The site on this DUF1572 domain-containing protein posed a mixed chemical problem. Its helices set acidic and basic side chains beside hydrophobic ones, and the neighbouring loops added aromatic rings and exposed backbone. The binder, an antibody Fv, had to cover nonpolar surface without stranding polar groups.

Target sequence: MNTQYSTPLPNDLIAVWISVFERQKAFGEHAFNQLSDEQFFAILAPGLNSCAIIANHLAGNMTSRFTDFLTTDGEKPDRDRDREFDPPASHTPEERAKIMQRWEQGWGVLMGTLNGLTIDDIGKTVTIRSVPHPVHAAVARQLDHYSFHIGQINIIARQLVGTDNWQWFTLAPGGTKAFNAKLMGG

Starting Fv: VH: EVKLVESGGGLVQPGGSLRLACATSGFPFNYYAYSWVRQPPGKALEWLGFIRSRAYGYTTEYSASVKGRFTISRDNSQSSLYLQMNTLRAEDSATYYCARQQFYPFGGLDYWGQGTLVTVSA VL: DIVMTQSPSSLAVSAGEKVTMNCKSSQSLVWSENGNSLLAWYQQKPGQSPKLLIYWAPIRQSGVPDRFTGSGSGTDFALTISSVQAEDLAVYYCKQSLSLPTFGGGTKLEIK

The predicted pose of the binder on its target:
């Protein structure tokens, strides 16, 4: 263990939430950054979603759930959820950049909201499609939902890139014993 | 549009003090960690220190070259980052950059300001 | 502190050529939590601020052209530009972030 430098761990509920969402964003971007533009838009089989589609969906979801989070319903009237799942009309670098801009904006809304919360807010009631949730349950709902989609992004991207060329965000399968030996004593 | 803009550079005498500011816009300031990095004219980049995000209690770390003399702070209400430089020396003459860390843990510095020039001269 | 040594200090090539520049650290940069090497590459064009190209050794930052490739792990790293273009004229810096961050001395790339 390097004793010259250490990162403190998050030690309150809101800080833990922020750290997990930050990791989800990084995990998704790690996958996107390994994709060519063609691969970013590729649909692996009929009825499946591309990385581009899932990125658009997450962006729309984050913006909807977290804009005016404490005061308005989590399903905004101006959200067009069904269009989030339409394949983009073009597969250009410009279209990818637009999707990634929406992605950044959605994460910005989410993170701005979480950074503005206090411990007094966690028991307040918000609604999603008129269904009441305490704040902590609404946030946990989105932690769960986004992890699901980040997992989809990573399996799609890995299949497109191929296992020989894939760079892992987490510890690669098959390396655990060697890694643990180095970390724990070795 | 993500933007960082440094200000506050100028000419200062050895032993003097100077306060640099980094105004940010276009992203949720509190979410990110930030570094200060300097570059003497014609020389390599030198990392000076960083300040962590809300998730990590806004804690700071400093390079040995500036520890005890420089202080990084942030004003989350103004979306601004600061570098207080005390006991300035000639070798502190450089262009000073602020930069945003892209993610935890230890992401790269993905956005930089244009820099502000500090000249320490008798 | 972890010392970062870059080589060569400068080089000049013709447009279209492949270049490789190297970065060595005085200690392993492998982060114990996930096995990744915490090494980044930055490009600084004349008169400009640095730009992030590569993080965690091989991972290309969004918007960086495919001709830029990072490789290596542990202590030995390389940045390769597969077909150099005129706009690649810059100084390239590696930086570790496993401990208190430190930059290498830079590699200056010129186009003949």
């Amino acid at each position: 263990m390097n004793t010259q430098y250490s990162t403190p761990l998050p030690n309150d509920l809101i800080a833990v939430w922020i750290s997990v969402f930050e990791r989800q964003k990084a995990f998704g971007e790690h996958a996107f950054n390994q994709l060519s533009d063609e691969q970013f838009f590729a649909i692996l089989a009929p009825g499946l979603n591309s990385c581009a589609i899932i990125a658009n969906h997450l962006a729309g979801n984050m913006t909807s759930r977290f804009t005016d989070f404490l005061t308005t319903d989590g399903e905004k009237p101006d959200r067009d959820r069904d269009r989030e799942f339409d394949p983009p009309a073009s597969h250009t670098p410009e279209e990818r950049a637009k999707i990634m801009q929406r992605w950044e904006q959605g994460w910005g809304v989410l993170m701005g909201t979480l950074n503005g919360l206090t411990i007094d807010d966690i028991g307040k009631t918000v609604t999603i499609r008129s269904v009441p949730h305490p704040v902590h349950a609404a946030v946990a709902r989105q932690l769960d939902h986004y992890s699901f989609h980040i997992g989809q992004i990573n399996i799609i991207a890995r299949q497109l890139v191929g296992t020989d060329n894939w760079q892992w965000f987490t510890l690669a399968p098959g390396g655990t014993k060697a890694f643990n030996a180095k970390l724990m004593g070795g | 549009e993500v933007k960082l803009v440094e200000s506050g550079g100028g000419l200062v005498q050895p032993g003097g003090s100077l306060r640099l500011a980094c105004a940010t816009s276009g992203f949720p300031f509190n979410y990110y960690a930030y570094s200060w990095v300097r570059q003497p004219p014609g020389k390599a980049l030198e990392w000076l220190g960083f300040i962590r995000s809300r998730a990590y209690g806004y804690t700071t770390e400093y390079s040995a070259s500036v520890k005890g003399r420089f202080t990084i702070s942030r004003d989350n209400s103004q979306s601004s980052l600061y570098l207080q430089m005390n006991t300035l020396r000639a070798e502190d003459s450089a262009t000073y950059y602020c930069a945003r860390q892209q993610f935890y843990p230890f992401g790269g510095l993905d956005y930089w300001g244009q820099g502000t020039l500090v000249t320490v001269s008798a | 502190d972890i010392v970062m040594t870059q080589s060569p200090s400068s080089l000049a090539v013709s447009a279209g050529e492949k270049v490789t520049m190297n970065c060595k650290s005085s200690q392993s940069l492998v982060w114990s939590e996930n096995g990744n090497s915490l090494l980044a590459w930055y490009q600084q064009k004349p008169g400009q601020s640095p730009k992030l190209l590569i993080y965690w050794a091989p991972i290309r930052q969004s918007g960086v052209p495919d001709r830029f490739t990072g490789s290596g792990s542990g202590t030995d790293f390389a940045l390769t530009i597969s077909s150099v273009q005129a706009e690649d004229l810059a100084v390239y810096y590696c930086k570790q972030s496993l401990s208190l961050p430190t930059f290498g001395g830079g590699t200056k790339l010129e186009i003949k």

All structures and binding outcomes here came from computational prediction, not from measurement. Antibody residues are marked HC (heavy chain) or LC (light chain) and numbered sequentially along each chain; unmarked residues are the target's. Each design was built from, and compared with, the best so far, called the incumbent.

## Design 1: LC 56, 59 and 99

Tyrosines in place of LC Trp56 and LC Ile59, with phenylalanine in place of LC Ser99, underperformed the starting Fv badly in silico. In CDR-L2, LC Trp56 had rested against Phe169 and LC Ile59 against His30, while LC Ser99 only grazed Asn2 and Tyr5. No reliable complex was predicted, and no single mutation could be blamed.

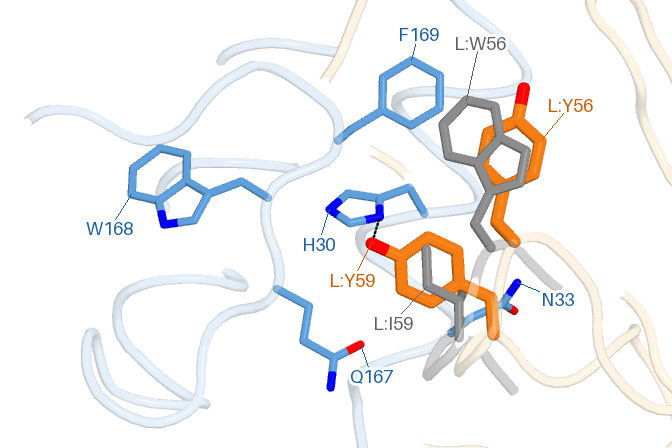
Tyrosines in place of LC Trp56 and LC Ile59 near His30 and Phe169, with old side chains gray, new ones orange and target residues blue. Throughout, dashed lines are the polar contacts of just the one model drawn; the discussion ignores those that don't recur across predictions.

## Design 2: HC 53 and 103, LC 32

Threonine in place of HC Ser53, with prolines in place of HC Phe103 and LC Ser32, outperformed the starting Fv in silico. HC Ser53 had lacked a stable contact, whereas the threonine lay against Glu22 and hydrogen-bonded to it. HC Pro103 kept the phenylalanine's contact with Glu22 but lost Ala26, and LC Pro32 stayed peripheral.

The pose shifted, letting HC Tyr31 reach Lys25 and the Glu22 backbone. Better engagement of Glu22 plausibly helped, though the mutations shared the credit. All three were carried forward.

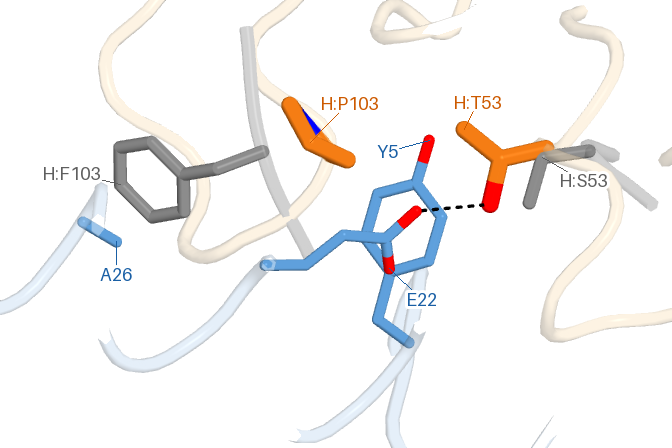
Threonine in place of HC Ser53 and proline in place of HC Phe103, with Tyr5, Glu22 and Ala26.

## Design 3: HC 56 and 102, LC 97

Leucine in place of HC Tyr56, tyrosine in place of HC Gln102 and threonine in place of LC Ser97 were together expected to hurt binding. HC Tyr56 had covered Tyr5, Thr7 and Leu9, a stretch the leucine merely brushed. HC Tyr102 gained a hydrogen bond to Glu29, and LC Thr97 remained marginal. The new bond apparently could not offset the losses, which included CDR-H1 bonds to Glu22 and Glu104.

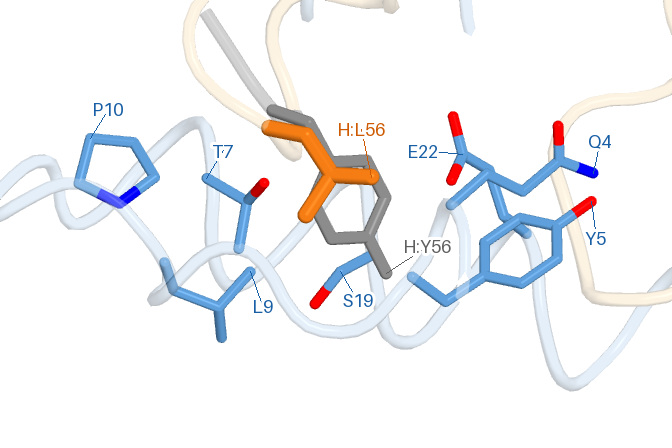
Leucine in place of HC Tyr56, beside Tyr5, Thr7 and Leu9.

## Design 4: HC 104

Glutamate in place of HC Tyr104 was computed to be strongly unfavorable. This CDR-H3 tyrosine had hydrogen-bonded to Arg23 and leaned on both Arg23 and Phe169. An acid might have paired with the arginine, but modelling found no dependable pose, suggesting that charge could not replace the ring's broad surface.

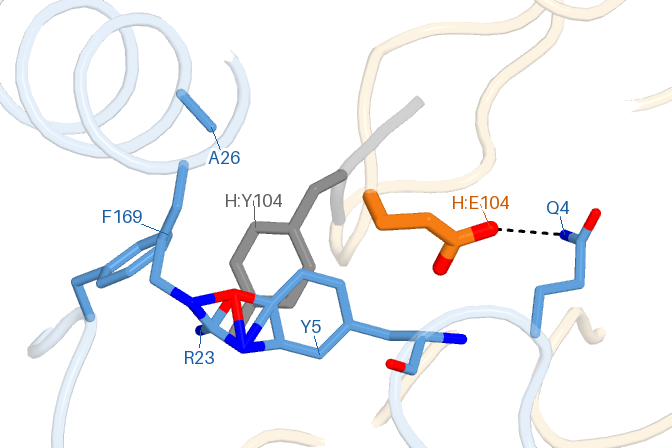
Glutamate in place of HC Tyr104, near Arg23 and Phe169.

## Design 5: LC 98

With isoleucine in place of LC Leu98, the design fell far below the incumbent in silico. Both isomers only skimmed the target's N-terminus, so local contacts did not explain the drop. HC contacts with Glu22 and Glu104 were lost, perhaps because branching next to the backbone disturbed CDR-L3 and shifted the Fv.

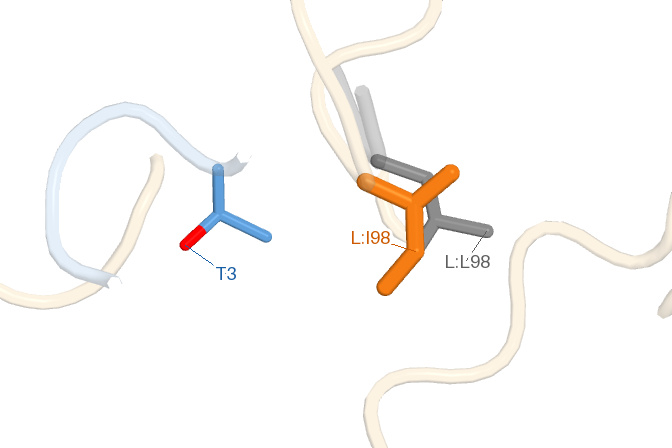
Isoleucine in place of LC Leu98, near Thr3.

## Design 6: HC 52

Tyrosine in place of HC Arg52 was expected to hurt binding severely. The CDR-H2 arginine had hydrogen-bonded to the Gln4 backbone and lain against Tyr5, while the variant could not be placed with confidence. A rigid ring probably could not reproduce the arginine's flexible reach to backbone carbonyls.

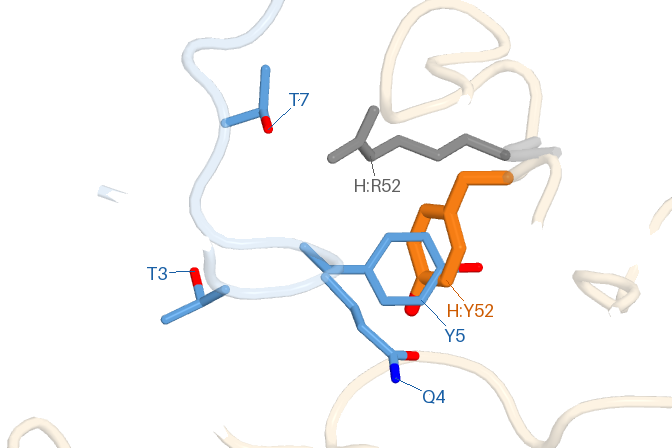
Tyrosine in place of HC Arg52, overlaid on the incumbent's pose beside Gln4 and Tyr5.

## Design 7: HC 54

Tryptophan in place of HC Arg54 underperformed by a wide margin in silico. The arginine had formed a salt bridge with Asp12, nestled against Ile14, Ile18 and Asn115, and hydrogen-bonded to the backbone of Leu114, Asn115 and Leu117. Tryptophan offered hydrophobic bulk but neither the charge nor the array of donors, a likely reason that no convincing complex emerged.

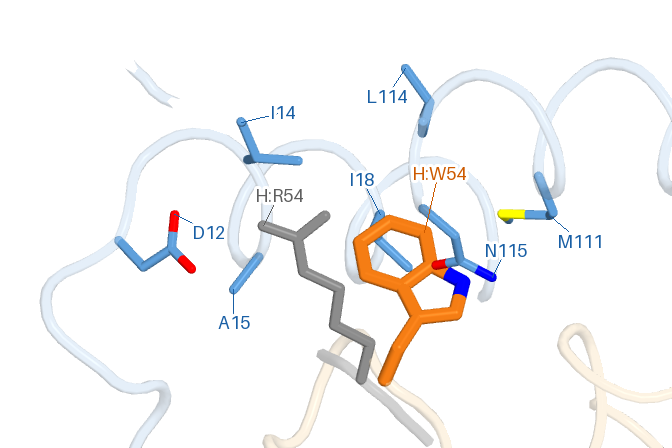
Tryptophan in place of HC Arg54, overlaid on the incumbent's pose among Asp12, Ile18, Leu114 and Asn115.

## Design 8: HC 56

Arginine in place of HC Tyr56 was computed to be favorable. The tyrosine had simply lain across Tyr5, Thr7 and Leu9. Arginine kept the Leu9 contact and added a hydrogen bond to the Thr7 backbone, while LC Trp31 settled against Tyr5. This loop seemed to reward a long side chain ending in hydrogen-bond donors, and HC Arg56 joined the incumbent.

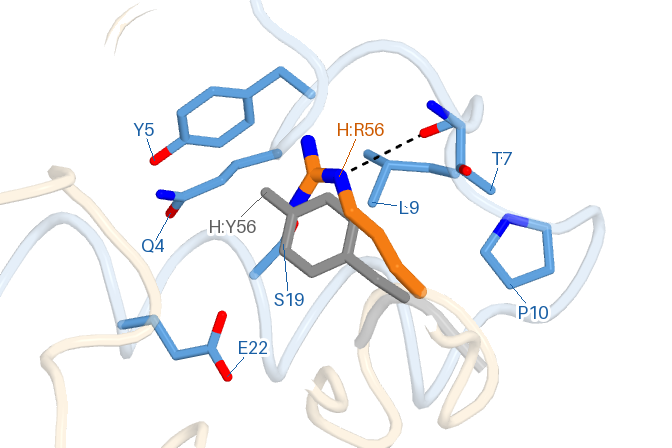
Arginine in place of HC Tyr56, beside Thr7 and Leu9.

## Design 9: HC 31 and 56, LC 31

Valine in place of HC Tyr31, tyrosine in place of HC Arg56 and aspartate in place of LC Trp31 together underperformed in silico. Valine retained Lys25 and Met111 but lost Glu22. The restored tyrosine met Pro10 without bonding to Thr7, and aspartate gave up the tryptophan's contacts with Asn2 and Tyr5. Any of these losses could have contributed.

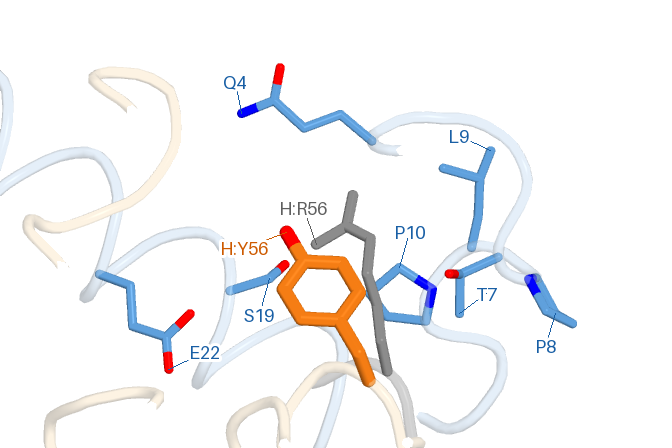
Tyrosine in place of HC Arg56, near Thr7, Leu9 and Pro10.

## Design 10: HC 32 and 54, LC 98

Proline in place of HC Tyr32, tyrosine in place of HC Arg54 and alanine in place of LC Leu98 were computed to be highly unfavorable. The mutations removed HC Tyr32's hydrogen bonds to Lys25 and Glu104, the arginine's network around Asp12, and the leucine that had touched Asn2. No trustworthy pose resulted. Given Design 7, losing the arginine may have been enough.

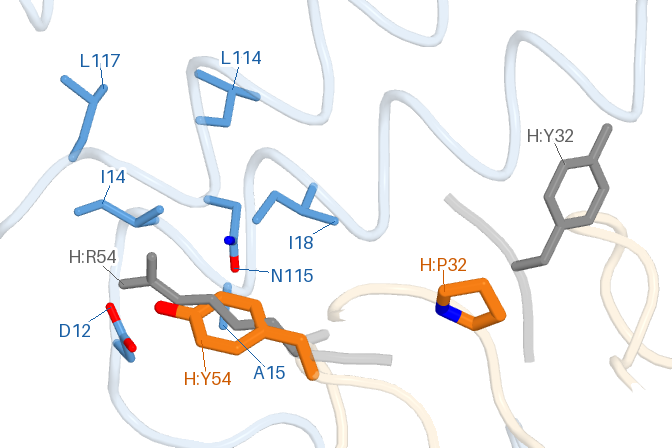
Proline in place of HC Tyr32 and tyrosine in place of HC Arg54, with Asp12, Leu114 and Asn115.

## Design 11: HC 27 and 52, LC 58

The combination of isoleucine in place of HC Phe27, serine in place of HC Arg52 and leucine in place of LC Pro58 was expected to hurt. Serine, likely too short, lost the arginine's bonds to the Thr3 and Gln4 backbone. Isoleucine dropped a faint Glu104 contact, while leucine preserved the contact with Gln167. The result fitted a need for HC Arg52 without isolating it.

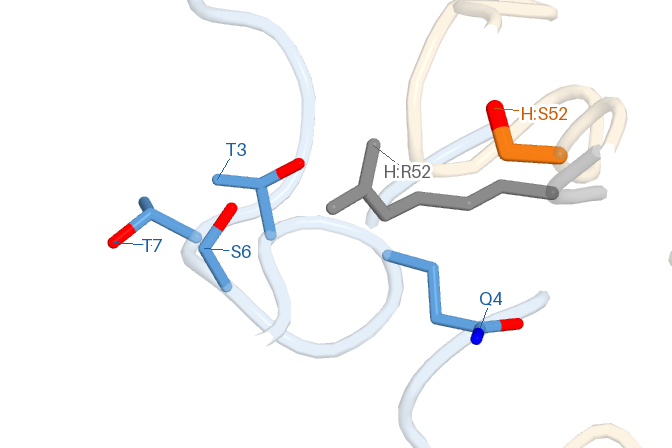
Serine in place of HC Arg52, near Thr3 and Gln4.

## Design 12: HC 32, 103 and 104

Leucines in place of HC Tyr32 and HC Pro103, with lysine in place of HC Tyr104, underperformed heavily in silico. HC Leu32, lacking a hydroxyl, no longer held Lys25 or Glu104. HC Leu103 kept Glu22 and added Lys25, but the lysine touched Ala26 instead of Tyr5, Arg23 and Phe169. Losing the tyrosines was the likeliest cause, though it was not tested separately.

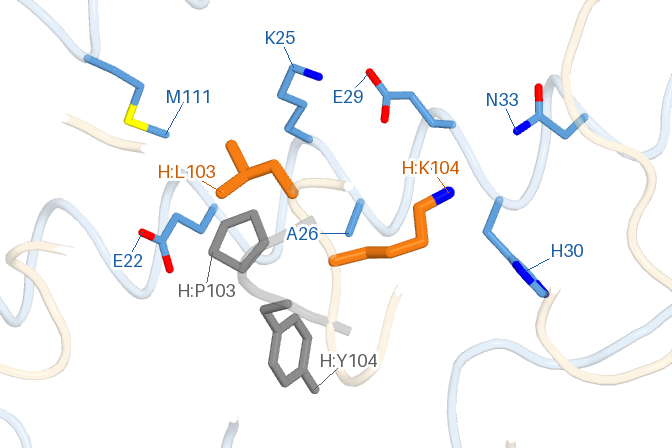
Leucine in place of HC Pro103 and lysine in place of HC Tyr104, with Glu22, Lys25 and Ala26.

## Design 13: HC 28

Alanine in place of HC Pro28 was expected to help. The CDR-H1 proline had sat against Glu104 and Gly108. Alanine lost Gly108 but hydrogen-bonded to Glu104 through its backbone, and HC Phe27 also closed on that glutamate. Proline has no backbone NH, so restoring this donor probably explained the gain. The design became the incumbent.

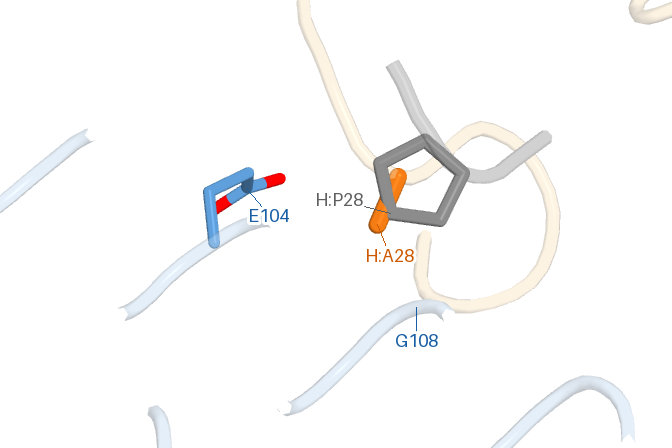
Alanine in place of HC Pro28, beside Glu104 and Gly108.

## Design 14: LC 98

Alanine in place of LC Leu98 was computed to be roughly neutral and was not kept. Either side chain made only glancing contact with the N-terminus. Leucine's bulk thus seemed dispensable, and the earlier isoleucine penalty more likely reflected shape.

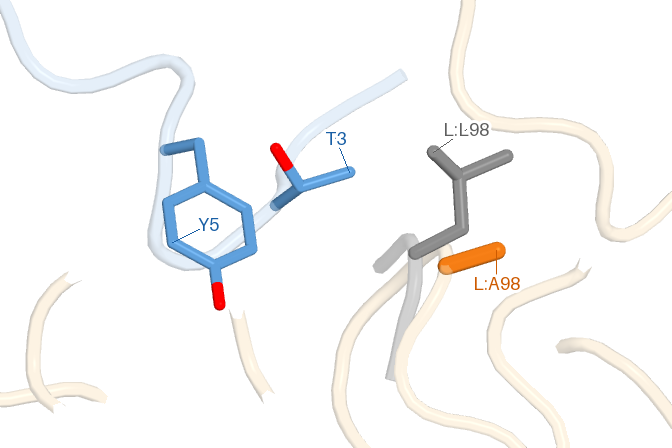
Alanine in place of LC Leu98, near Thr3 and Tyr5.

## Design 15: HC 31

Methionine in place of HC Tyr31 performed about level with the incumbent in silico. It kept Lys25 and Met111 and reached Glu104, Trp107 and Gly108, but the hydrogen bond to the Glu22 backbone disappeared, as did HC Ala28's bond to Glu104. Wider packing apparently balanced the lost polar contacts, and the tyrosine stayed.

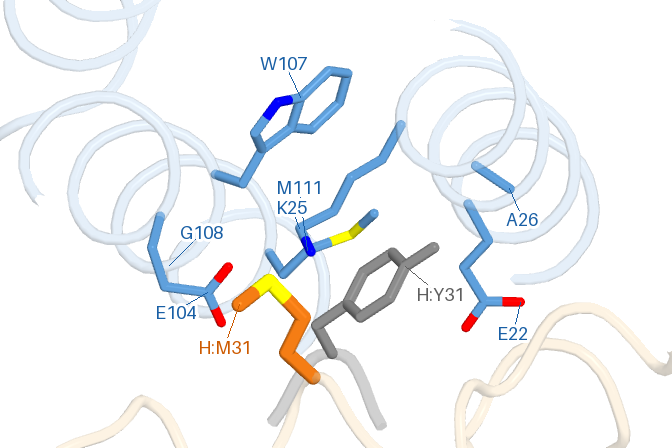
Methionine in place of HC Tyr31, among Glu22, Lys25, Trp107 and Met111.

## The resulting Fv

Design 13 was the best overall and far outperformed the start in silico, with a confidently predicted interface. It carried HC Ala28, HC Thr53, HC Arg56, HC Pro103 and LC Pro32.

Final sequence: VH: EVKLVESGGGLVQPGGSLRLACATSGFAFNYYAYSWVRQPPGKALEWLGFIRTRARGYTTEYSASVKGRFTISRDNSQSSLYLQMNTLRAEDSATYYCARQQPYPFGGLDYWGQGTLVTVSA VL: DIVMTQSPSSLAVSAGEKVTMNCKSSQSLVWPENGNSLLAWYQQKPGQSPKLLIYWAPIRQSGVPDRFTGSGSGTDFALTISSVQAEDLAVYYCKQSLSLPTFGGGTKLEIK

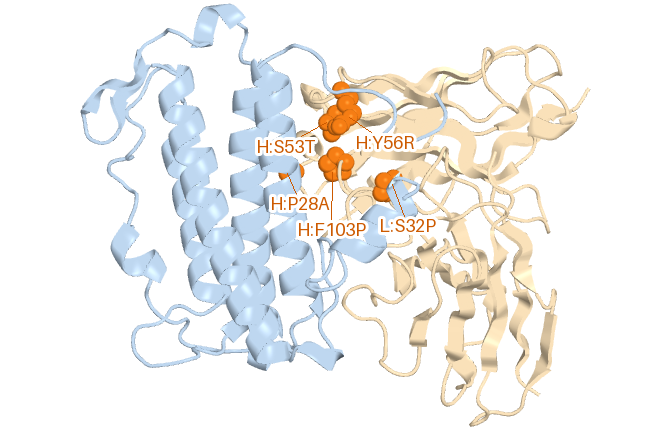
The final complex, with the target pale blue, the binder pale orange and side chains that differ from the start as orange spheres.

## What the target wanted

The predictions favored long hydrogen-bond donors in CDR-H2: HC Arg54 for Asp12 and the backbone around Asn115, and HC Arg52 and HC Arg56 for the N-terminal loop. They also favored a free backbone NH at HC 28 facing Glu104, and an aromatic ring at HC 104 against Arg23.

Support for HC Thr53 and HC Pro103 at Glu22, HC Tyr32 between Lys25 and Glu104, and LC Trp31 and LC Trp56 against Tyr5 and Phe169 came only from grouped mutations. HC 31 accepted tyrosine or methionine over Met111, and LC 98 accepted leucine or alanine.

The substitutions to avoid, by these predictions, were aromatics in place of the CDR-H2 arginines, charged residues at HC 104, proline at HC 28 and isoleucine at LC 98.